The starting design was an antibody Fv modelled against a cyclophilin-like domain-containing protein from Micrococcales.

Target sequence: MAPSPSTTPDSTATTPGTAVIVTIGSTTLRGQLWDNVAARDLATRLPLTATFRDYNAIEKTTHLELALTMEGMPVGDDPSPGEIGWYAPTSDLVLYYGDVGYWNGIARLGSFDSAGIELLAAGLRDVSVTIAPADG

Starting design: VH: QVQLVQSGAEVKKPGASVKVSCKASGYTFTGNLMNWVRQAPGQGLEWMGDIRLYTGLTQYDKKFQGRVTMTRDTSISTAYMELSRLRSDDTAVYYCARLGTGDEGSQAKYVWGQGTTVTVSS VL: DIQMTQSPSFLSASVGDRVTITCRASQGISYYSAWYQQKPEKAPKRLIYAAKYLESGVPSRFSGSGSGTEFTLTISSLQPEDFATYYCQQDYYDSWTFGQGTKLEIK

This is the structural model for those sequences.
């Protein structure tokens, strides 16, 4: 019996994995989680509702008590506005809306519709966010 | 590389106002927020507030509410902090600080201005 | 609001000593603790972020630990250039709070 090939997705991969709905306050947006190890872990925990708080006017964050699996993810990454990420040093789930730059411990997990960028940037500092699987 | 260069030292009388500038170079100005921190002689660091450079929205520590105004001019990549009705205990070094951006795999770091000394004396 | 309380406020030690500074937050701040070093007439310099991660270029004799409400900065073998004032800081909430500082003097 030959061993199955290991599939360890690259953290820069944007291959679609799980379609999601991201609700920010009262506004509903389409999004996705990509097919990588940390994003698949997050997908198993949906639906998720939490209060996200602002950090440095570039992102909204919420702490998860149970860290995402980071096995096989690169040391760090440089996310873009409109992306969903994980910041391992503080165990935070992140919605990026500004220019963050490279940080050790960032894993890129997915994206949400670009309308969310301005919504997060112009909105309240604290906001309720729900991430749920899209029906389909 | 990111740099924050502040305006020069000021000597003011009680009751006056001071406006300190903080000019950013080497990165996109509006993608972040600017913090203002002061330090009286021999004392610790005291956060005064911040301004969201994209929107201009501010928040101030309660101690300074009503006396401080933070603004920015995005066309010249400059943030400002104005403190009014100065008292002798406002004598301090005033710093701007923000998150810089990393480049080519280097981690982003906070960048601090060099500080602006404001002396309030009769 | 959040208060950050450092201990001790003043510390005298010799080159080669192990030095420990502690910081207590009045509410939980998760891992969002930073440590700053400030030398006379200089802007503060961040040493530690996210409770335990070193900024690039910071010597490995510095280390941080903690989560929630209690945080520690350790210098494993004090060097002459480590004479400075040290501040803990939280940035978990939508504002910054600094501890009152610990002045570290060489005996």
């Amino acid at each position: 019996m030959a061993p199955s090939p290991s599939t360890t997705p690259d953290s820069t991969a944007t291959t679609p994995g799980t379609a999601v709905i991201v609700t920010i306050g009262s506004t509903t947006l389409r999004g996705q989680l990509w097919d990588n190890v940390a994003a698949r872990d997050l997908a198993t925990r949906l639906p998720l509702t939490a209060t996200f708080r602002d950090y440095n006017a570039i992102e909204k964050t919420t702490h998860l008590e149970l860290a995402l699996t980071m096995e096989g993810m690169p040391v760090g990454d440089d996310p873009s506005p409109g992306e969903i990420g994980w910041y391992a040093p503080t165990s935070d789930l992140v919605l990026y809306y500004g220019d963050v730059g490279y940080w050790n411990g960032i894993a890129r997990l997915g994206s949400f519709d670009s309308a969310g960028i301005e919504l997060l940037a112009a909105g309240l500092r604290d906001v309720s966010v729900t991430i749920a699987p899209a029906d389909g | 590389q990111v740099q924050l260069v502040q305006s020069g030292a000021e000597v003011k009388k009680p009751g006056a106002s001071v406006k300190v500038s903080c000019k950013a170079s080497g990165y996109t100005f509006t993608g972040n927020l600017m913090n203002w921190v002061r330090q009286a002689p021999g004392q610790g660091l005291e956060w005064m507030g911040d301004i969201r450079l994209y929107t201009g929205l501010t928040q101030y520590d309660k101690k300074f509410q009503g006396r401080v105004t933070m603004t920015r001019d995005t066309s010249i990549s400059t943030a400002y902090m104005e403190l009014s009705r100065l008292r002798s205990d406002d004598t301090a070094v005033y710093y701007c600080a923000r998150l810089g951006t990393g480049d080519e795999g280097s981690q982003a770091k906070y960048v601090w201005g060099q500080g602006t000394t404001v002396t309030v004396s009769s | 609001d959040i208060q950050m309380t450092q201990s001790p406020s003043f510390l005298s030690a010799s080159v080669g000593d192990r030095v420990t500074i502690t910081c207590r937050a009045s509410q939980g701040i998760s891992y969002y603790s930073a440590w700053y070093q400030q030398k006379p007439e200089k802007a503060p310099k961040r040493l530690i972020y996210a409770a335990k991660y070193l900024e690039s270029g910071v010597p490995s004799r510095f280390s941080g630990s903690g989560s929630g409400t209690e945080f520690t900065l350790t210098i494993s073998s004090l060097q002459p250039e480590d004479f400075a004032t040290y501040y803990c800081q939280q940035d978990y909430y939508d504002s910054w709070t600094f501890g009152q500082g610990t002045k570290l003097e060489i005996k």

Numbering runs sequentially along each chain, without an antibody scheme. All structures and outcomes were computed, and none was confirmed by experiment.

Heavy Asp50 and light Asp94 formed salt bridges with target Arg125, while heavy Arg52 paired with target Asp54. Heavy Leu33 lay against target Asn56 and Ala57, and CDR-H3 covered target Trp103. Light Tyr32 and light Asp91 met target Tyr55, and light Tyr53 rested on target Pro89.

## Trial 1: Heavy 52, light 49

Heavy R52Y + light Y49F was predicted to weaken binding greatly, so the starting design remained the current lead. Heavy Arg52 had bonded to target Asp54 and Tyr97, and light Tyr49 had touched target Trp103. The variant could not be placed reliably. Tyrosine cannot form the arginine's salt bridge, a plausible cost, although neither replacement was tested alone.

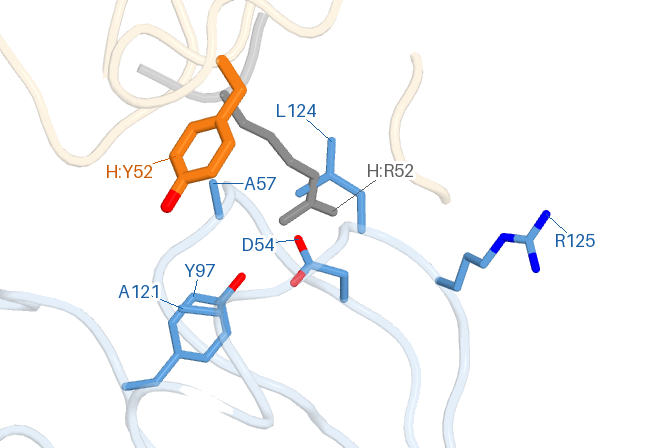
Heavy R52Y is shown near target Asp54, Tyr97 and Arg125, with the old side chain gray, the new one orange and target residues blue. Dashes in these pictures mark polar contacts in a single prediction; only those that persist from model to model count as bonds in the text.

## Trial 2: Heavy 33, 106 and 107, light 31

Predicted affinity fell sharply with heavy L33A + S106V + Q107A + light Y31K, and the set was dropped. Heavy Gln107 had engaged target Trp103 and Asn104, and light Tyr31 had leaned on target His63 and Thr90. Disturbing several patches at once may have been too much, but no dependable pose emerged to confirm it.

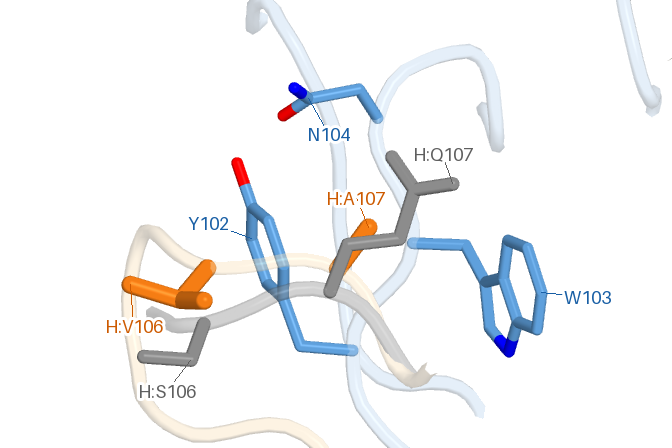
Heavy Q107A + S106V is shown with target Tyr102, Trp103 and Asn104.

## Trial 3: Heavy 104, light 32

Heavy E104R + light Y32R was predicted to strengthen binding and became the current lead. Light Arg32 kept the tyrosine's packing against target Tyr55 and Thr90, turned its hydrogen bond with target Asp92 into a salt bridge, and bonded to target Thr61. A long, positive side chain seemed to suit this patch. Heavy 104 made no stable contact in either form, though its charge reversal could have contributed.

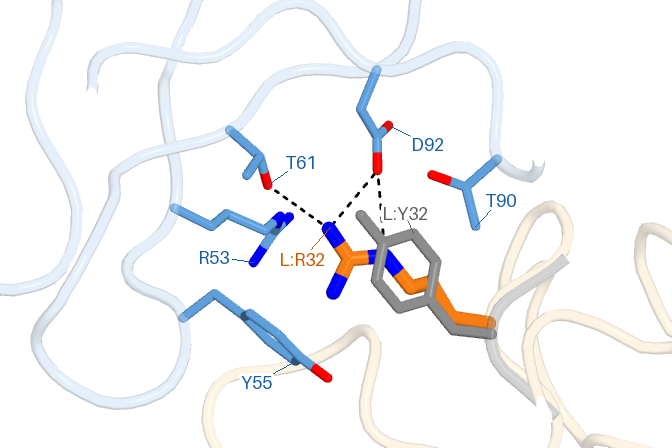
Light Y32R is shown with target Tyr55, Thr61, Thr90 and Asp92.

## Trial 4: Heavy 33 and 52, light 32

With heavy L33V + R52L + light R32F, predicted affinity fell steeply, and the current lead stood. The arginines had paired with target Asp54 and Asp92, which hydrophobic side chains cannot do. That loss was a likely cause, but the pose was too uncertain to read.

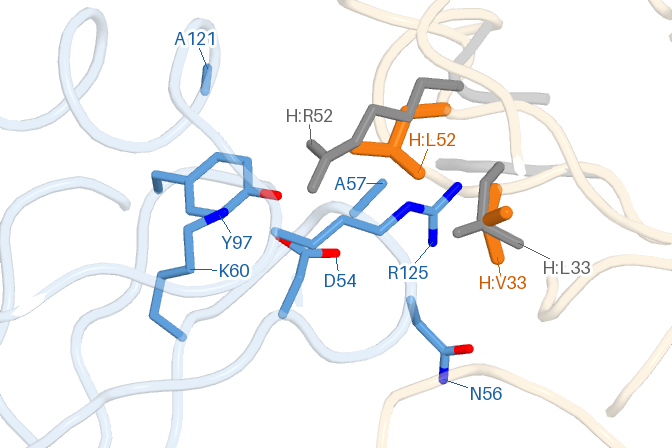
Heavy R52L + L33V is shown with target Asp54, Asn56, Ala57 and Arg125.

## Trial 5: Heavy 57, light 30 and 91

Predicted affinity rose with heavy L57E + light S30G + D91E, and all three were carried forward. Heavy Leu57 had only grazed target Arg125, whereas glutamate lay against it and formed a salt bridge. Light Glu91 preserved the hydrogen bond to target Tyr55, while light Gly30 gave up contact with target His63. The added charge pair, perhaps with a new backbone bond between heavy Leu33 and target Asn56, may have outweighed that loss.

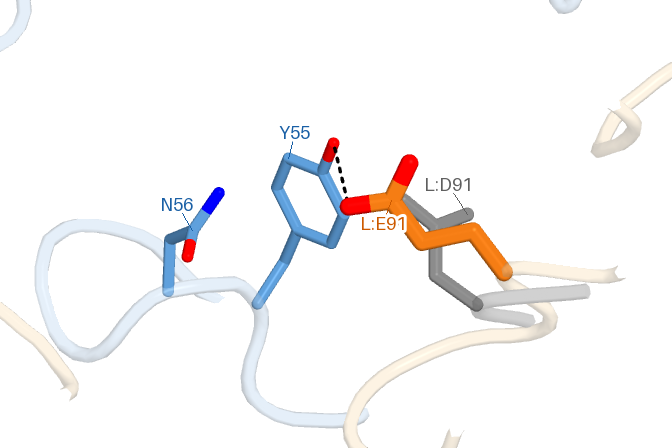
Light D91E is shown with target Tyr55 and Asn56.

## Trial 6: Heavy 31, 33 and 54

Heavy G31Y + L33Q + Y54N was predicted to weaken binding substantially and was set aside. Heavy Tyr31 reached target Asp99, but heavy Gln33 lost target Ala57. Heavy Asn54, probably too short, kept neither the tyrosine's hydrogen bond to target Glu118 nor its packing against target Ala121. CDR-H3 also loosened around target Trp103, leaving several possible causes.

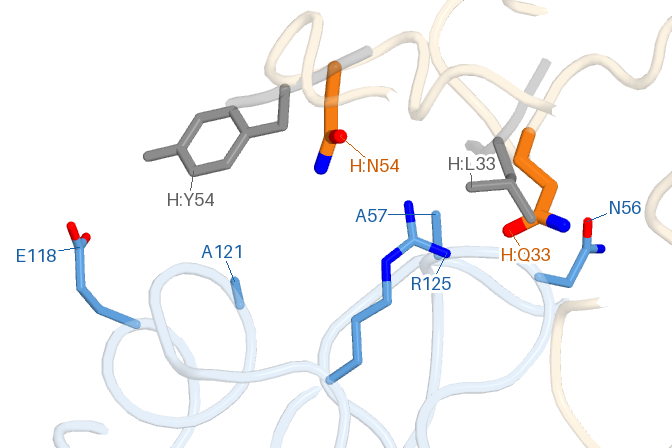
Heavy L33Q + Y54N is shown with target Asn56, Ala57, Glu118 and Ala121.

## Trial 7: Heavy 33 and 103

Heavy L33A + D103T brought a large fall in predicted affinity and was not kept. Heavy Ala33 still held target Asn56 but no longer reached target Ala57. Heavy Thr103 brushed target Tyr102, where the aspartate had made no lasting contact. These small changes did not explain so large a fall.

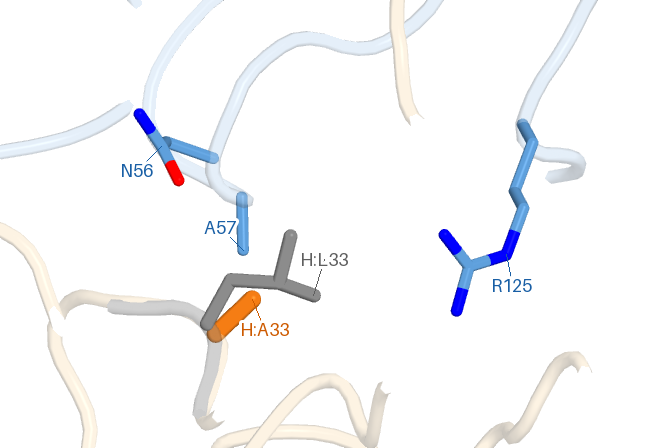
Heavy L33A is shown with target Asn56, Ala57 and Arg125.

## Trial 8: Heavy 52, light 50 and 93

Binding was predicted to weaken greatly with heavy R52W + light A50W + Y93S, leaving the current lead in place. Heavy Arg52 had bonded to target Asp54, Tyr97 and the backbone of Ala121 and Gly123, while light Tyr93 had touched target Arg53 and Thr61. No trustworthy pose resulted. Tryptophan probably could not reproduce the arginine's polar network, and the added bulk may have crowded the interface.

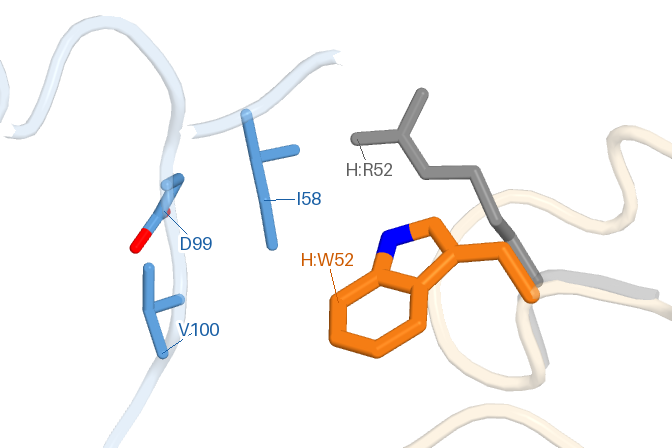
Heavy R52W is shown with target Ile58, Asp99 and Val100, the old binder laid onto the new pose.

## Trial 9: Heavy 33, 99 and 105

Heavy L33S + L99P + G105A lowered predicted affinity sharply and was discarded. Heavy Ser33 retained the backbone bond to target Asn56 but lost the leucine's packing. Heavy Pro99 no longer reached target Trp103, and heavy Gln107 lost its bond to target Asn104. Reduced nonpolar contact, or a loop constrained by proline, could have been responsible.

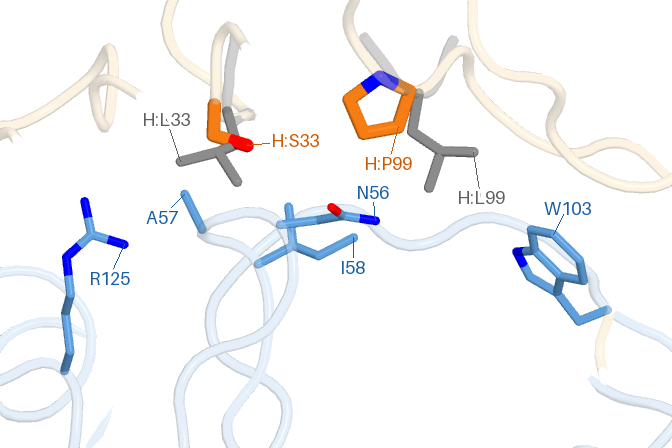
Heavy L33S + L99P is shown with target Asn56, Ala57 and Trp103.

## Trial 10: Heavy 58, 106 and 110

Predicted affinity fell with heavy T58W + S106Y + Y110Q, so the current lead was retained. Neither new aromatic ring found a firm contact, and heavy Gln110 lacked the tyrosine's hydrogen bond to target Asn56. Contacts with target Trp103, Asn104 and Thr61 were also lost elsewhere, apparently without compensation.

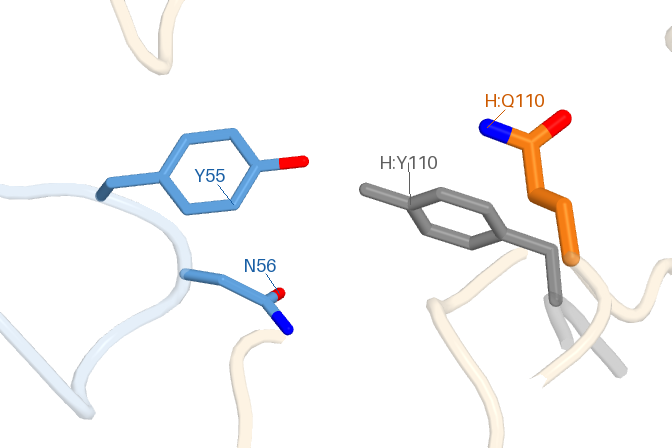
Heavy Y110Q is shown with target Tyr55 and Asn56.

## Trial 11: Heavy 32, 33 and 108

Heavy N32G + L33A + A108P raised predicted affinity and became the current lead. Heavy Gly32 skimmed the target as asparagine had, heavy Ala33 kept target Asn56 while losing Ala57, and heavy Pro108 stayed against target Trp103. Light Asp94 gained contact with target Asp54, but the contacts explained little. Since heavy L33A had accompanied large predicted losses in trials 2 and 7, context seemed to matter, perhaps through the effects of glycine and proline on loop shape.

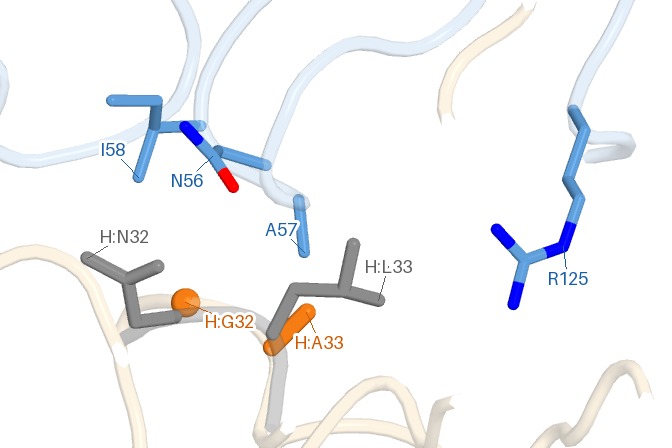
Heavy L33A + N32G is shown with target Asn56, Ala57 and Ile58.

## Trial 12: Heavy 32 and 107

Heavy G32A + Q107N was predicted to weaken binding markedly and was dropped. Heavy Asn107 preserved the contacts with target Trp103 and Asn104. Heavy Ala32 lost a faint touch on target Ile58, and light Tyr49 left target Trp103. The contacts did not account for the size of the fall; a backbone shape favoring glycine was one possibility.

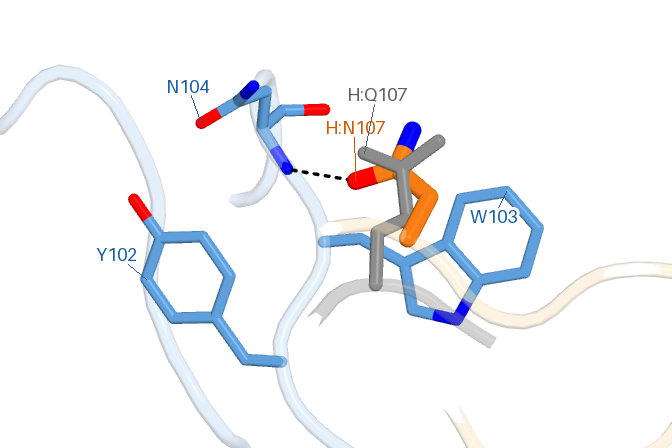
Heavy Q107N is shown with target Tyr102, Trp103 and Asn104.

## Trial 13: Heavy 57 and 108, light 31

With heavy E57L + P108A + light Y31H, predicted affinity fell far below that of the current lead, which stayed. Heavy Leu57 forfeited the salt bridge to target Arg125, and light His31 lost the packing against target Thr90. Heavy Ala108 regained a backbone bond to target Tyr102, evidently not enough. Together with trial 5, this supported an acid at heavy 57 without isolating it.

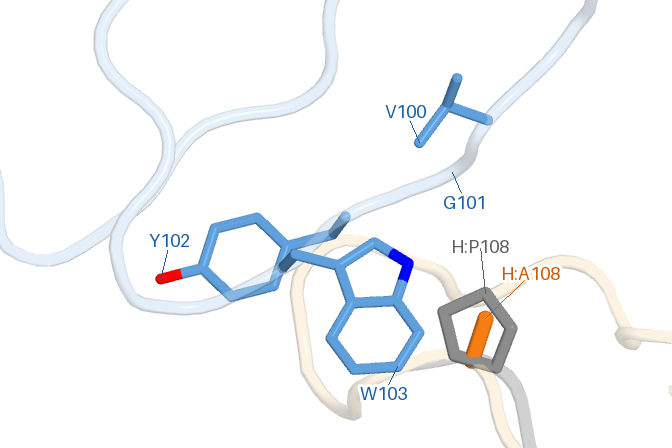
Heavy P108A is shown with target Tyr102 and Trp103.

## Trial 14: Heavy 110, light 31 and 32

Heavy Y110S + light Y31R + R32N was predicted to weaken binding severely and was not adopted. Light Asn32 lost the arginine's contacts with target Asp92, Thr61 and Tyr55, and heavy Ser110 fell short of target Asn56. Light Arg31 bonded to the backbone of target Ala88 and Pro89, so an arginine one position away apparently could not replace the lost salt bridge.

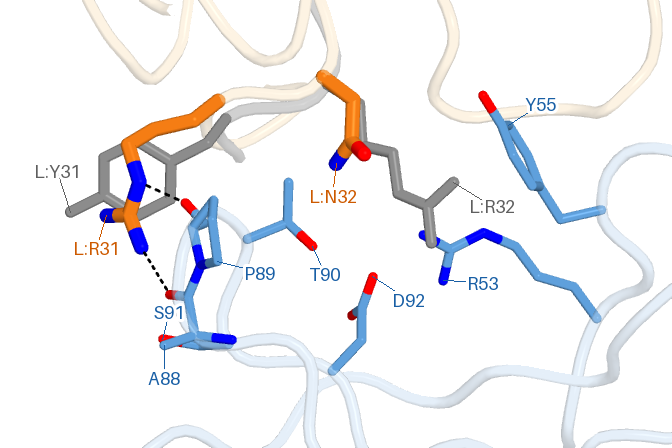
Light R32N + Y31R is shown with target Tyr55, Ala88, Pro89, Thr90 and Asp92.

## Trial 15: Heavy 32 and 99

Predicted affinity fell steeply with heavy G32W + L99Y, and neither replacement was kept. Heavy Trp32 pressed against target Asn56, Ile58 and Val100, and heavy Tyr99 added a hydrogen bond to target Tyr55. However, CDR-H2 lost contacts with target Glu118, Gly123 and Arg125, suggesting that the larger rings had shifted the heavy chain.

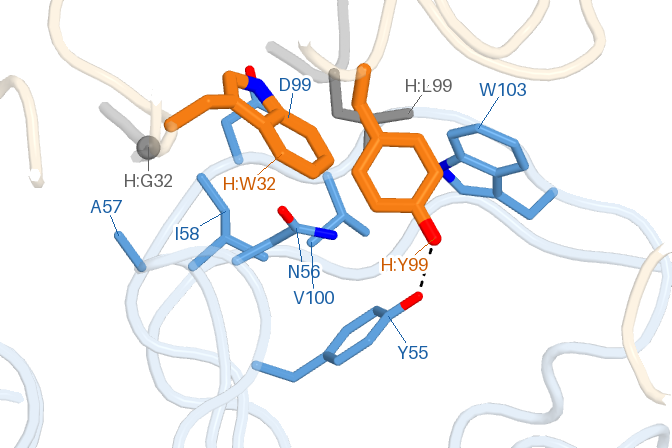
Heavy G32W + L99Y is shown with target Tyr55, Asn56, Ile58, Val100 and Trp103.

## Trial 16: Heavy 58 and 108, light 30 and 91

Heavy T58A + P108W + light G30H + E91I was predicted to strengthen binding and became the current lead. Light His30 packed and hydrogen-bonded with target His63, which glycine had not reached. Light Ile91 stayed against target Tyr55 without the former hydrogen bond, and heavy Ala58 remained peripheral.

Heavy Trp108 lost the proline's contact with target Trp103, while the backbones of heavy Leu99 and Gly100 took over bonding to target Asn56 from heavy Tyr110. The gain may have come from this resettling of CDR-H3, the histidine, or both.

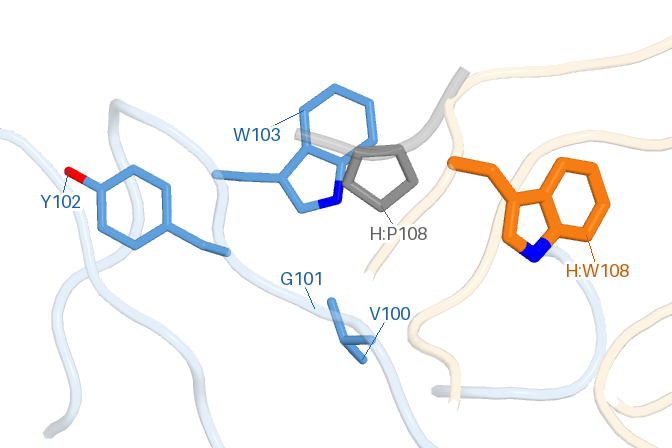
Heavy P108W is shown with target Val100, Tyr102 and Trp103.

## Trial 17: Heavy 55 and 100

Heavy T55K + G100K lowered predicted affinity, and the current lead held. Heavy Lys55 bonded to the backbone of target Ala122, which threonine had only brushed. However, heavy 99 and 100 lost their backbone bonds to target Asn56, as did heavy Gly102 to target Asp99. A side chain at heavy 100 may have disrupted a loop shape that relied on glycine.

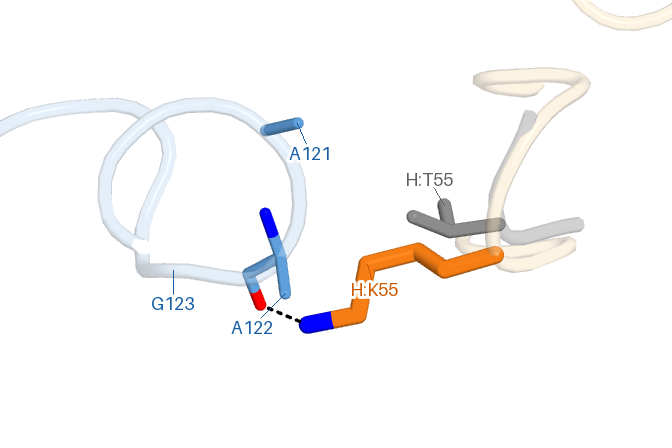
Heavy T55K is shown with target Ala121, Ala122 and Gly123.

## The resulting design

The trial 16 design was the best overall, with predicted binding far stronger than at the start. It carried heavy N32G + L33A + L57E + T58A + E104R + A108W and light S30H + Y32R + D91I.

Final design: VH: QVQLVQSGAEVKKPGASVKVSCKASGYTFTGGAMNWVRQAPGQGLEWMGDIRLYTGEAQYDKKFQGRVTMTRDTSISTAYMELSRLRSDDTAVYYCARLGTGDRGSQWKYVWGQGTTVTVSS VL: DIQMTQSPSFLSASVGDRVTITCRASQGIHYRSAWYQQKPEKAPKRLIYAAKYLESGVPSRFSGSGSGTEFTLTISSLQPEDFATYYCQQIYYDSWTFGQGTKLEIK

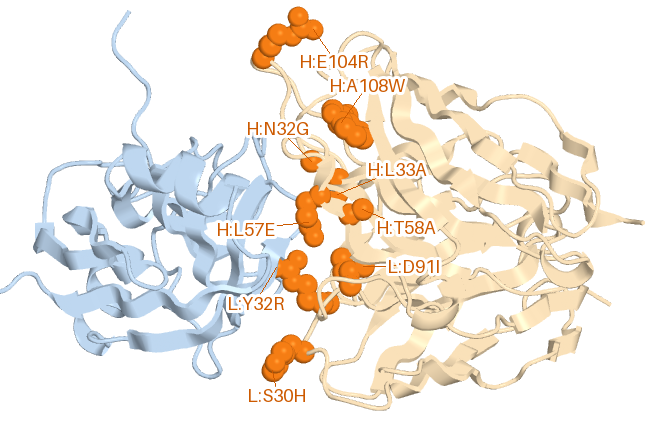
The whole final complex is shown with the target pale blue, the binder pale orange and side chains that differ from the start as orange spheres.

Because replacements always came in groups, preferences at single positions remained inferences. The predictions favored matched charges: acids at heavy 50, heavy 57 and light 94 around target Arg125, and arginine at light 32 facing target Asp92. They also favored arginine at heavy 52, which ended up bonding to the backbone of target Ala121 and Gly123; every variant without it lacked a reliable pose.

Around these, the favored side chains were tyrosine at heavy 54 for target Glu118, tyrosine at light 31 for target Thr90, and histidine at light 30 for target His63. At light 91, packing against target Tyr55 appeared sufficient. Target Asn56 was held through the backbone of heavy 33, 99 and 100, with glycine favored at heavy 32 and 100.

The predictions argued against removing the charge pairs, shortening heavy Tyr54, or enlarging those glycines, even where the added bulk created contacts of its own.